The target is the type I-E CRISPR-associated protein Cse2/CasB, from an unclassified Oceanispirochaeta.

Target sequence: MVRMLQDNKIKKSDAFVGYVLETIQNQKNKSFGAKLKKADNENTEYQSWEILSRWVDLENDRERKSYALIAASLAKHKSGKDGPLGLGRALAIAFDVRNGPSDDERGPGHSRLRRLLTCKDSQELILVLRSNLRLLQSRETPFSHARLLDEILSFDIDWKRDKIRASWAQEFYGSKGAEK

Starting minibinder sequence: DDLDKEDDLEELGGLSSEELLRFLRRQRRKWRRAVRRARESGGEDGRRLRKIAGKLERDAFWLYPYFKYVLRDPRFDDVVAYLEDWLEEVRAN

Co-folded model of the target and the binder:
Amino acid sequence: MVRMLQDNKIKKSDAFVGYVLETIQNQKNKSFGAKLKKADNENTEYQSWEILSRWVDLENDRERKSYALIAASLAKHKSGKDGPLGLGRALAIAFDVRNGPSDDERGPGHSRLRRLLTCKDSQELILVLRSNLRLLQSRETPFSHARLLDEILSFDIDWKRDKIRASWAQEFYGSKGAEK
Amino acid sequence: DDLDKEDDLEELGGLSSEELLRFLRRQRRKWRRAVRRARESGGEDGRRLRKIAGKLERDAFWLYPYFKYVLRDPRFDDVVAYLEDWLEEVRAN
């Protein structure tokens, strides 16, 4: 009944992801997806603002760019449902990292994770994420857009950034990541 | 002034449908008061009241897709219907 809700917060990120995926699936909204695909490009981002202004204050650079990044990724998402994976797990899957004795620690998946772990603030993180999200979508790796949005929005808080980095590393390097 | 009080909407997760409806009815009354007083006030009071109304409208706007598209729990169908009705009133104003 309501016990599922007793220990969880209602999250705006979940609402946004659900709204975008539902709206994209509706044929009346073909232009909706096209506008969101343009949100991660500085020259075309204004086309997404009629959608994003209902969700964020457009003058808040961090919120606007965070939502725009996630929206652009969702516009390329093939499923009607958000994915379940954390970013570290998704990268491990996308690059076939098995954490066995023969893993190449200098491989492209490891390189991408290390670059993400060195991001100092949300502005840098958003820039680095653009290519990573395009890659994850092109490989149809089902990462959670809602969780990532929350992570980006809290990345400028030092103790949360440290916790986020740890979670990505644990998901990438942990033996649990090979359980597919 | 109770119009200046903010609620943490993320803390609503533990509420029943009936408790949520009571909360939303309070928020909608707060919104109606803010809209009415903003029309009667000028200057900084008018601007403050319009911001309060705007925030309450945005809260209703994102709570609707949460219950409709994310949670999708029939126990909250009355909440979805109530939010639809409130958002329709917002558009009419």
């Amino acid at each position: 009944m309501v016990r599922m809700l007793q220990d969880n917060k209602i999250k705006k990120s979940d609402a946004f992801v659900g709204y975008v995926l539902e709206t994209i699936q509706n044929q009346k909204n073909k232009s909706f997806g096209a506008k969101l695909k343009k949100a991660d490009n500085e020259n075309t981002e204004y086309q997404s603002w009629e959608i994003l202004s209902r969700w964020v204050d457009l003058e808040n650079d961090r919120e606007r760019k965070s939502y725009a990044l996630i929206a652009a990724s969702l516009a390329k998402h093939k499923s009607g449902k958000d994915g379940p994976l954390g970013l570290g797990r998704a990268l491990a899957i996308a690059f076939d990292v098995r954490n066995g004795p023969s893993d190449d620690e200098r491989g492209p998946g490891h390189s991408r994770l290390r670059r993400l772990l060195t991001c100092k603030d949300s502005q840098e993180l958003i820039l680095v994420l653009r290519s990573n999200l395009r890659l994850l979508q092109s490989r149809e790796t089902p990462f959670s857009h809602a969780r990532l949005l929350d992570e980006i929005l809290s990345f400028d808080i030092d103790w949360k950034r440290d916790k986020i980095r740890a979670s990505w590393a644990q998901e990438f390097y942990g033996s649990k990541g090979a359980e597919k | 002034d109770d119009l200046d009080k903010e609620d943490d909407l993320e803390e609503l997760g533990g509420l029943s449908s009936e408790e949520l409806l009571r909360f939303l009815r309070r928020q909608r009354r707060k919104w109606r008061r803010a809209v009415r007083r903003a029309r009667e006030s000028g200057g900084e009071d008018g601007r403050r009241l319009r911001k309060i109304a705007g925030k309450l409208e945005r809260d209703a706007f994102w709570l609707y897709p949460y219950f409709k598209y994310v949670l999708r729990d029939p126990r909250f169908d009355d909440v979805v219907a109530y939010l639809e009705d409130w958002l329709e009133e917002v558009r009419a104003n």

All structures and binding effects described here are predicted by computer, and none has been measured in a laboratory.

## Tyr66Ser

Is binding lost with Tyr66Ser in the binder's third helix? Yes, predicted binding declines. In the starting design, Tyr66 lies against the target's Ile10, Asp14 and Ala15, whereas the serine mutant cannot be placed reliably on the target. Serine is probably too small and polar to cover the surface beneath the ring. The starting design remains the running best.

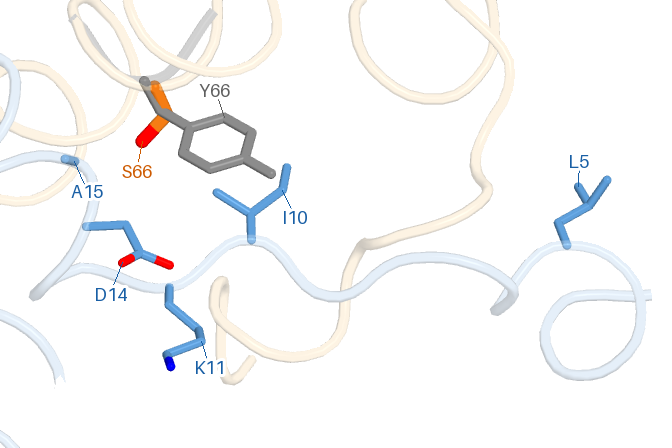
Tyr66Ser is shown with the old side chain in gray, the new one in orange, and target residues including Ile10, Asp14 and Ala15 in blue. In every panel, a dashed line is a polar contact in that particular model; only those that persist from model to model count as bonds in the text.

## Gly13Ala/Arg58Lys

Does Gly13Ala/Arg58Lys undermine what the running best already does well? Yes, it severely undermines predicted binding. Gly13, in the binder's first helix, grazes target Asn8 and Ile10, while Arg58, in the third, grazes target Arg54. With both replaced, no dependable binding arrangement emerges. Such light contacts do not explain so large a loss, and either mutation could be responsible.

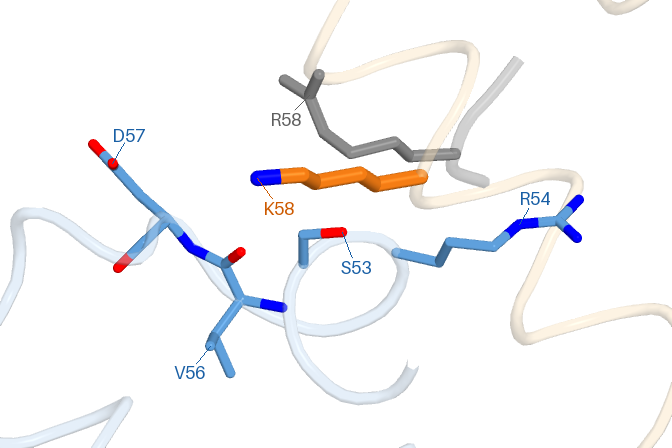
Arg58Lys is shown near target Ser53, Arg54, Val56 and Asp57.

## Glu11Asp/Phe67Tyr

Should we worry that Glu11Asp/Phe67Tyr might wreck binding? No, it is predicted to enhance it. The shorter acid at binder position 11 keeps the salt bridge to target Lys9, while Tyr67 only skims target Ile10, against which phenylalanine rested. Elsewhere, binder Arg58 gains contact with target Val56, and binder Phe61 with target Tyr19. The benefit may come from this better seating of the third helix, though neither mutation can be credited alone. Both enter the running best.

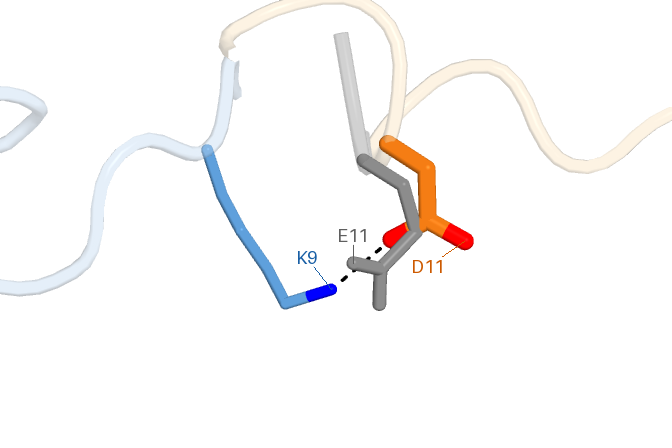
Glu11Asp is shown beside target Lys9.

## Leu12Met

In the computational model, does Leu12Met tighten or loosen the complex? It loosens it, so leucine stays. Both side chains reach from the binder's first helix to target Ile10, and the contacts alone do not explain the difference. Branched leucine may fit there more snugly than the longer, more flexible methionine.

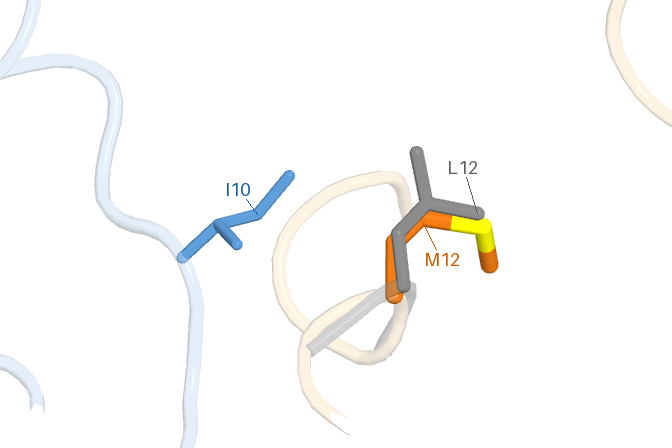
Leu12Met is shown beside target Ile10.

## Tyr66Gln

Suppose Tyr66Gln were present: would this become a poorer binder? Yes, a much poorer one, by prediction. Glutamine still meets target Ile10 and Ala15 but gives up target Asp14. The first helix suffers too, as binder Glu10 loses its backbone hydrogen bond to target Ile10, and binder Asp11 its salt bridge to target Lys9. Together with the serine mutant, this suggests that the broad ring supports the surrounding interface, and Tyr66 is retained.

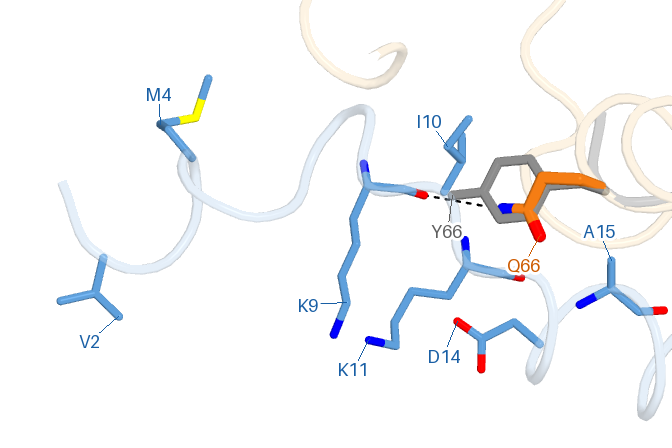
Tyr66Gln is shown among target residues including Lys9, Ile10, Asp14 and Ala15.

## Leu12Asp/Leu63Met

Is binding lost with Leu12Asp/Leu63Met? Yes, computed binding falls steeply, and the pair is dropped. Binder Leu12 rests against target Ile10, which binder Leu63 also brushes from the third helix, but the mutant finds no convincing position on the target. Putting a charge against isoleucine is a plausible cause, although the effect of Leu63Met cannot be separated out.

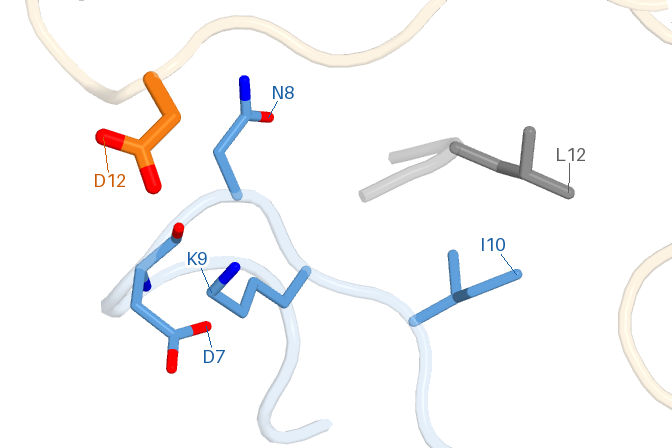
Leu12Asp is shown near target Asp7, Asn8, Lys9 and Ile10, with the mutant overlaid on the earlier design's pose.

## Gly13Asp

Does Gly13Asp undermine the running best's hold on the target? Yes, the modelled hold weakens greatly. Where glycine made only glancing contact, aspartate leans on target Lys9 and hydrogen bonds to the backbone of target Ile10. In exchange, the binder loses Glu10's backbone bond and Asp11's salt bridge to that same stretch. A side chain here seems to disturb the fit along this target loop, which is also consistent with the earlier alanine mutant. Glycine stays.

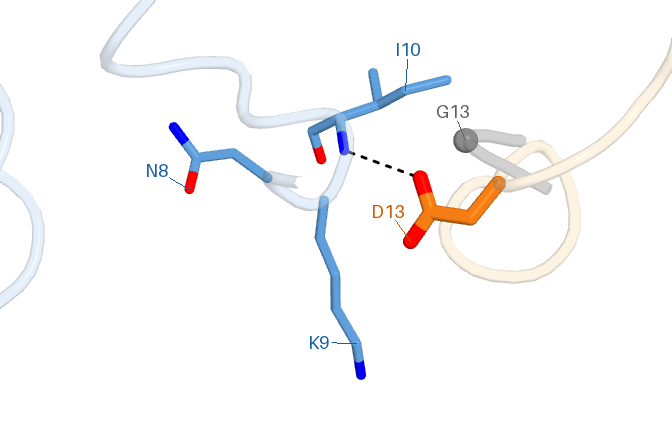
Gly13Asp is shown with target Asn8, Lys9 and Ile10.

## Phe61Leu

Is there reason to fear for binding with Phe61Leu? Yes, binding is predicted to worsen. From the binder's third helix, Phe61 spans target Tyr19, Arg54 and Trp55, but leucine reaches only the arginine. Being hydrophobic is apparently not enough without a ring that extends to the target's aromatic side chains, and the running best keeps phenylalanine.

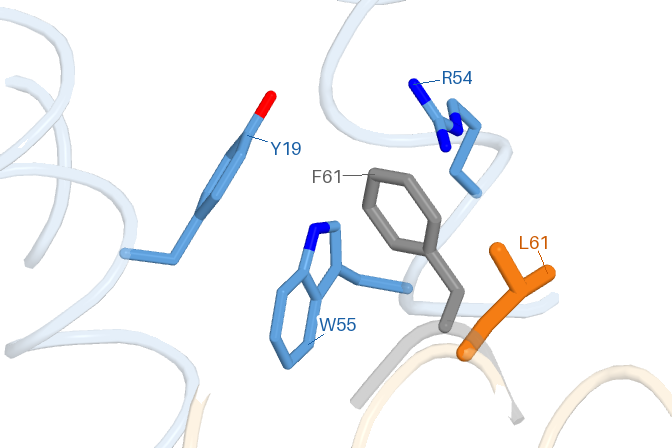
Phe61Leu is shown with target Tyr19, Arg54 and Trp55.

## Phe61Asp/Pro65Tyr

Does Phe61Asp/Pro65Tyr make the modelled complex tighter or looser? It makes it looser, and neither mutation is kept. Binder Asp61 trades the ring's packing for a salt bridge with target Arg54. Binder Tyr65 retains proline's contacts with target Tyr19 and Trp55 and adds a hydrogen bond to target Arg54, while binder Gly14 gains a backbone bond to target Asn8. These polar gains may not repay the loss of Phe61, though the tyrosine could carry its own cost.

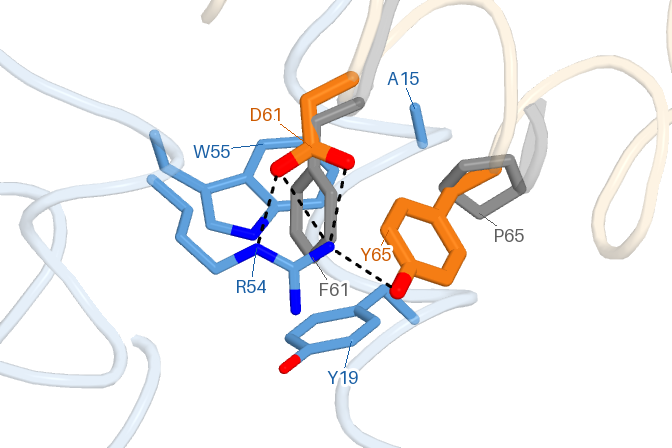
Phe61Asp and Pro65Tyr are shown with target Ala15, Tyr19, Arg54 and Trp55.

## Glu10Asp/Val70Ile

If the binder carried Glu10Asp/Val70Ile, would it bind more poorly? Yes, far more poorly in the model, so the running best stands. Binder Asp10 loses the backbone hydrogen bond to target Ile10 and merely skirts target Asn8, Lys9 and Ile10. In the third helix, Ile70 sits against target Asp14 as valine did. The lost bond is the more visible explanation, but the extra bulk at position 70 may also matter.

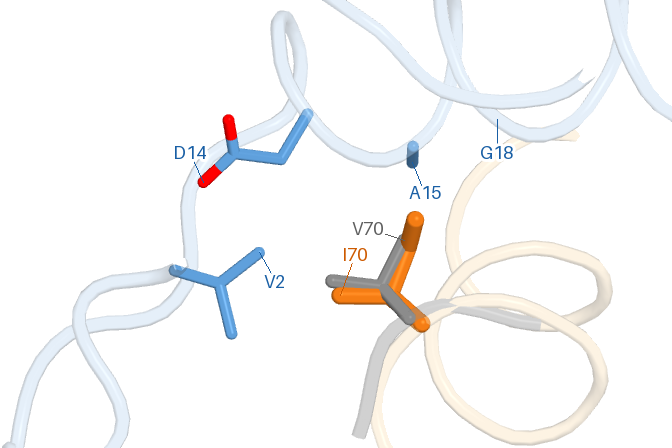
Val70Ile is shown near target Val2, Asp14, Ala15 and Gly18.

## Glu10Arg

Does Glu10Arg cost the design any binding? Yes, predicted binding declines, and glutamate stays. Arginine preserves the backbone hydrogen bond to target Ile10 and adds contact with target Lys9. However, it also brings a positive charge close to target Lys9 and Lys11, and repulsion from these lysines may outweigh the added packing.

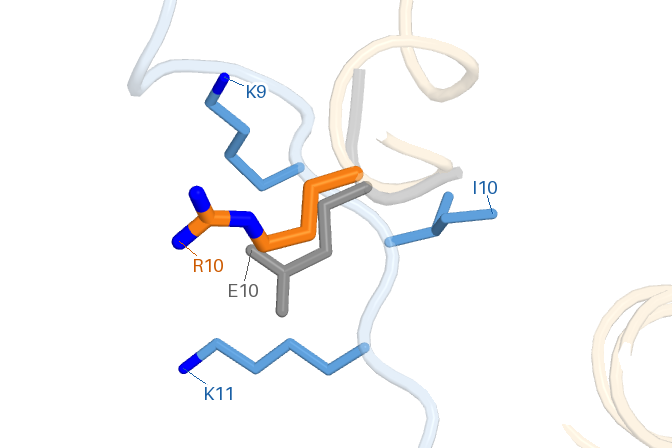
Glu10Arg is shown with target Lys9, Ile10 and Lys11.

## Val70Lys

Does Val70Lys undercut what the running best does well? Yes, it sharply reduces predicted binding and is set aside. Like valine, lysine lies against target Asp14, but no salt bridge appears despite the opposite charges. Meanwhile, binder Phe61 loses touch with target Tyr19. A larger side chain here may nudge the third helix out of position, a reading that the isoleucine mutant also allows.

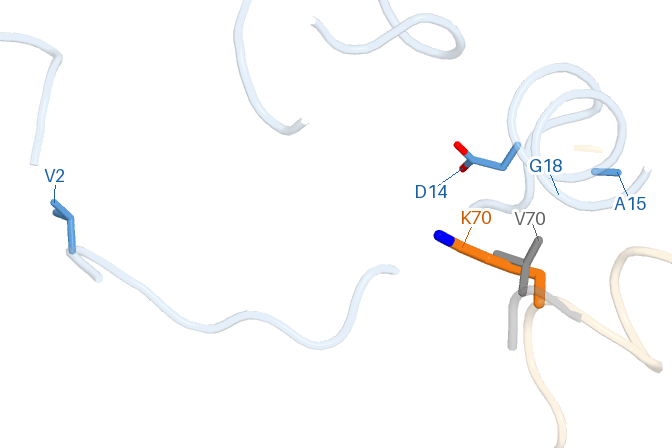
Val70Lys is shown near target Val2, Asp14, Ala15 and Gly18.

## Glu10Ile/Arg72Trp

Should we be concerned that Glu10Ile/Arg72Trp might spoil binding? Yes, binding is expected to worsen drastically, and the pair goes no further. In the running best, Glu10 bonds to the backbone of target Ile10, and Arg72, in the loop after the third helix, forms a salt bridge with target Glu22. The mutant has no trustworthy bound structure. Both mutations remove a charge that complements the nearby target surface, so either or both may be responsible.

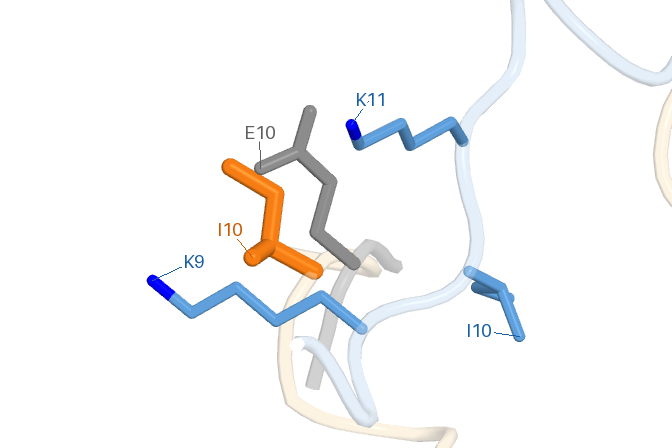
Glu10Ile is shown with target Lys9, Ile10 and Lys11.

## Pro65Ile

In the model, does Pro65Ile tighten or loosen the complex? It tightens it, and the mutation joins the running best. Isoleucine keeps proline's contacts with target Tyr19 and Trp55 and also reaches target Ala15. Binder Tyr67 now settles against target Ile10, although binder Tyr69 leaves target Glu22 and binder Val70 leaves target Asp14. Isoleucine probably fills this hydrophobic patch more completely, and its backbone NH, which proline lacks, may steady the third helix.

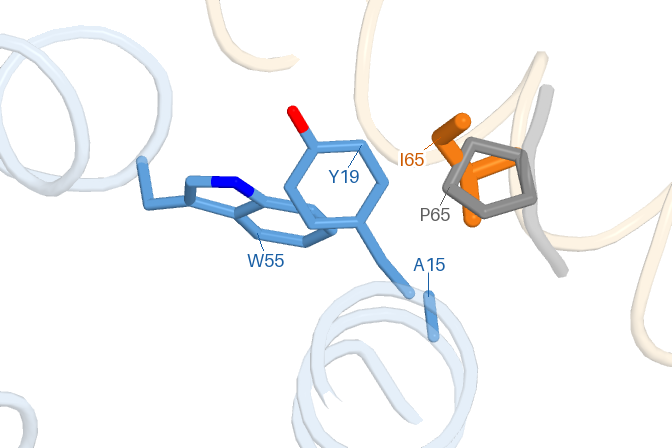
Pro65Ile is shown with target Ala15, Tyr19 and Trp55.

## Tyr69Ile

Suppose Tyr69Ile were added: would the binder become a poorer one? No, it is predicted to become a better one. Near the end of the binder's third helix, Tyr69 now has no lasting contact with the target, whereas isoleucine nestles against target Glu22. The compact side chain may fit more readily along the carbon portion of that glutamate. The mutation is carried forward.

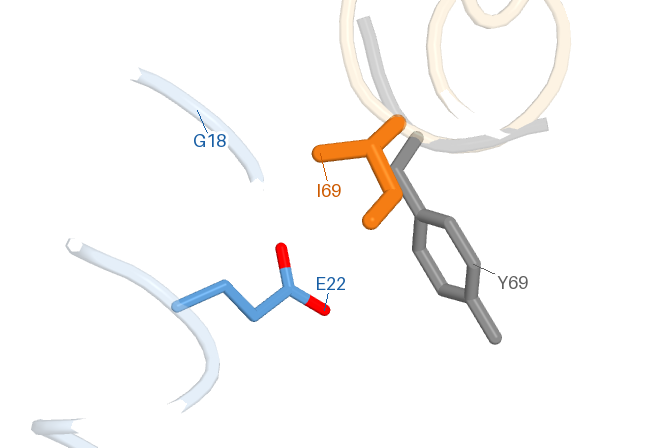
Tyr69Ile is shown with target Gly18 and Glu22.

## Asp11Gln/Arg58Leu

Is binding lost with Asp11Gln/Arg58Leu? Yes, predicted binding drops heavily, and neither mutation is adopted. By now, binder Asp11 only brushes target Asn8 and Lys9, while binder Arg58 stretches along target Arg54, Trp55, Val56 and Asp57. Neither replacement stays in contact, and the binder sits differently on the target. Losing the long, positive arginine beside an acidic residue looks the likelier cause, but this mutant does not isolate it.

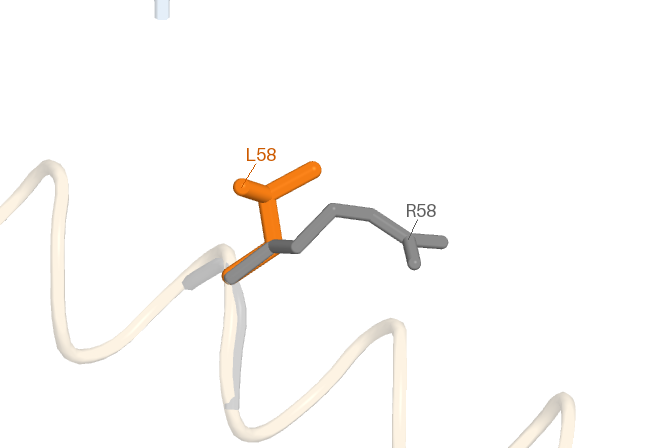
Arg58Leu is shown with the earlier binder overlaid on the new pose, where no target residue is near enough to draw.

## Leu12Phe

Does Leu12Phe undermine what the running best already achieves? Yes, it weakens computed binding, so leucine remains. Although larger, phenylalanine makes only faint contact with target Ile10. Binder Tyr67 also loses its packing there, and binder Glu10 loses a salt bridge that it has by now formed with target Lys11. As with methionine, shape seems to matter more than hydrophobic bulk.

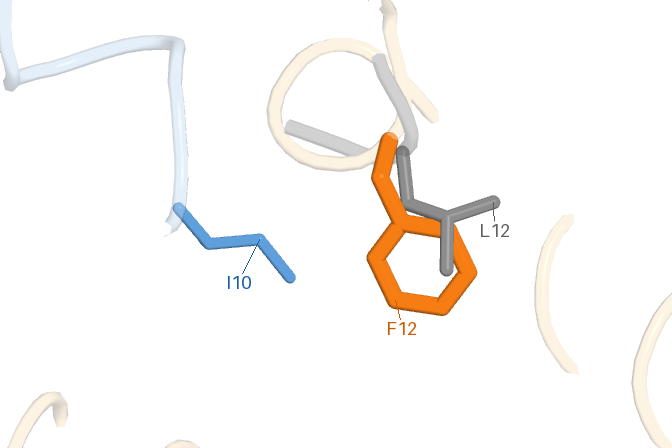
Leu12Phe is shown beside target Ile10.

## Phe61Val

Should we worry that Phe61Val might wreck binding? Yes, binding is predicted to be far worse, and the mutation is discarded. Phenylalanine covers target Tyr19, Arg54 and Trp55, but with valine the binder's placement becomes uncertain. Valine is shorter even than leucine and probably cannot span this patch.

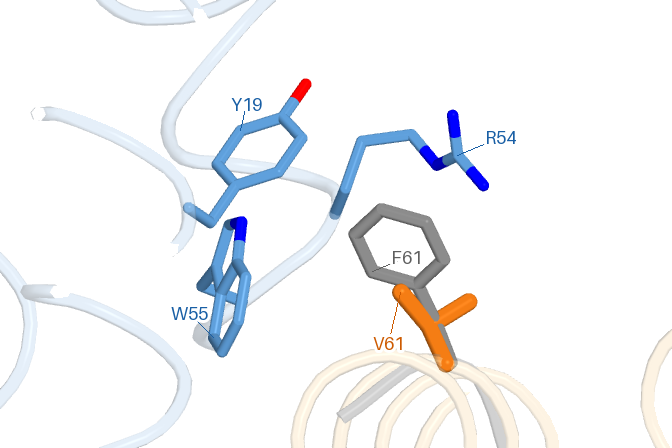
Phe61Val is shown with target Tyr19, Arg54 and Trp55, the mutant overlaid on the earlier design's pose.

## What the target wants

The best design overall carries Glu11Asp/Pro65Ile/Phe67Tyr/Tyr69Ile. It is predicted to bind far better than the starting design, and its interface is modelled with confidence.

Final sequence: DDLDKEDDLEDLGGLSSEELLRFLRRQRRKWRRAVRRARESGGEDGRRLRKIAGKLERDAFWLYIYYKIVLRDPRFDDVVAYLEDWLEEVRAN

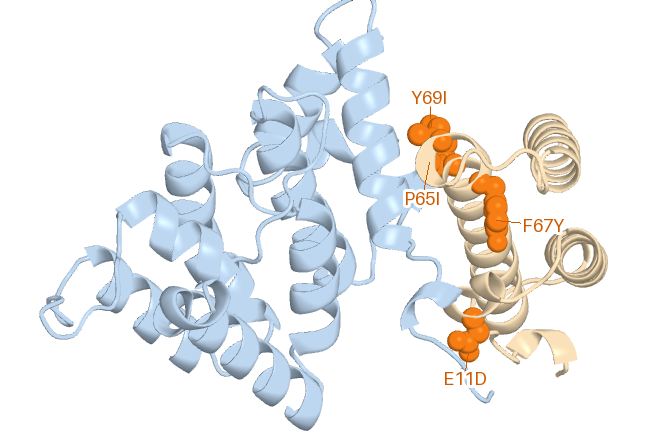
The whole final complex is shown with the target in pale blue, the binder in pale orange, and side chains that differ from the start as orange spheres.

The predictions favor an aromatic and hydrophobic face on the binder's third helix. Phe61 covers target Tyr19, Arg54 and Trp55, Ile65 fits against target Ala15, Tyr19 and Trp55, and Tyr66 covers target Ile10 and Ala15. Binder Trp62, never varied, spans target Ile10, Lys11, Lys12, Ala15 and Trp55. Binder Tyr67 also meets target Ile10, though its benefit is seen only together with Asp11.

Along the target loop from Asn8 to Lys11, they favor a closely fitting first helix. That means glutamate at position 10, bonding to the loop's backbone and pairing with target Lys11, leucine at 12 against target Ile10, and glycine at 13, which joins binder Gly14 in backbone bonding to target Asn8.

At the edges, the favored design sets compact Ile69 against target Glu22 and places positive side chains near the target's acids: binder Arg72 by target Glu22, binder Arg58 by target Asp57, and binder Lys51 by target Asp57 and Glu59. None of these charges is tested alone.

The predictions argue against removing the rings at binder positions 61 and 66, replacing Leu12, giving position 13 a side chain, or putting a positive charge at 10 or 70. Added polar contacts do not appear to pay when they come at the expense of aromatic packing or the existing backbone pairing with the target loop.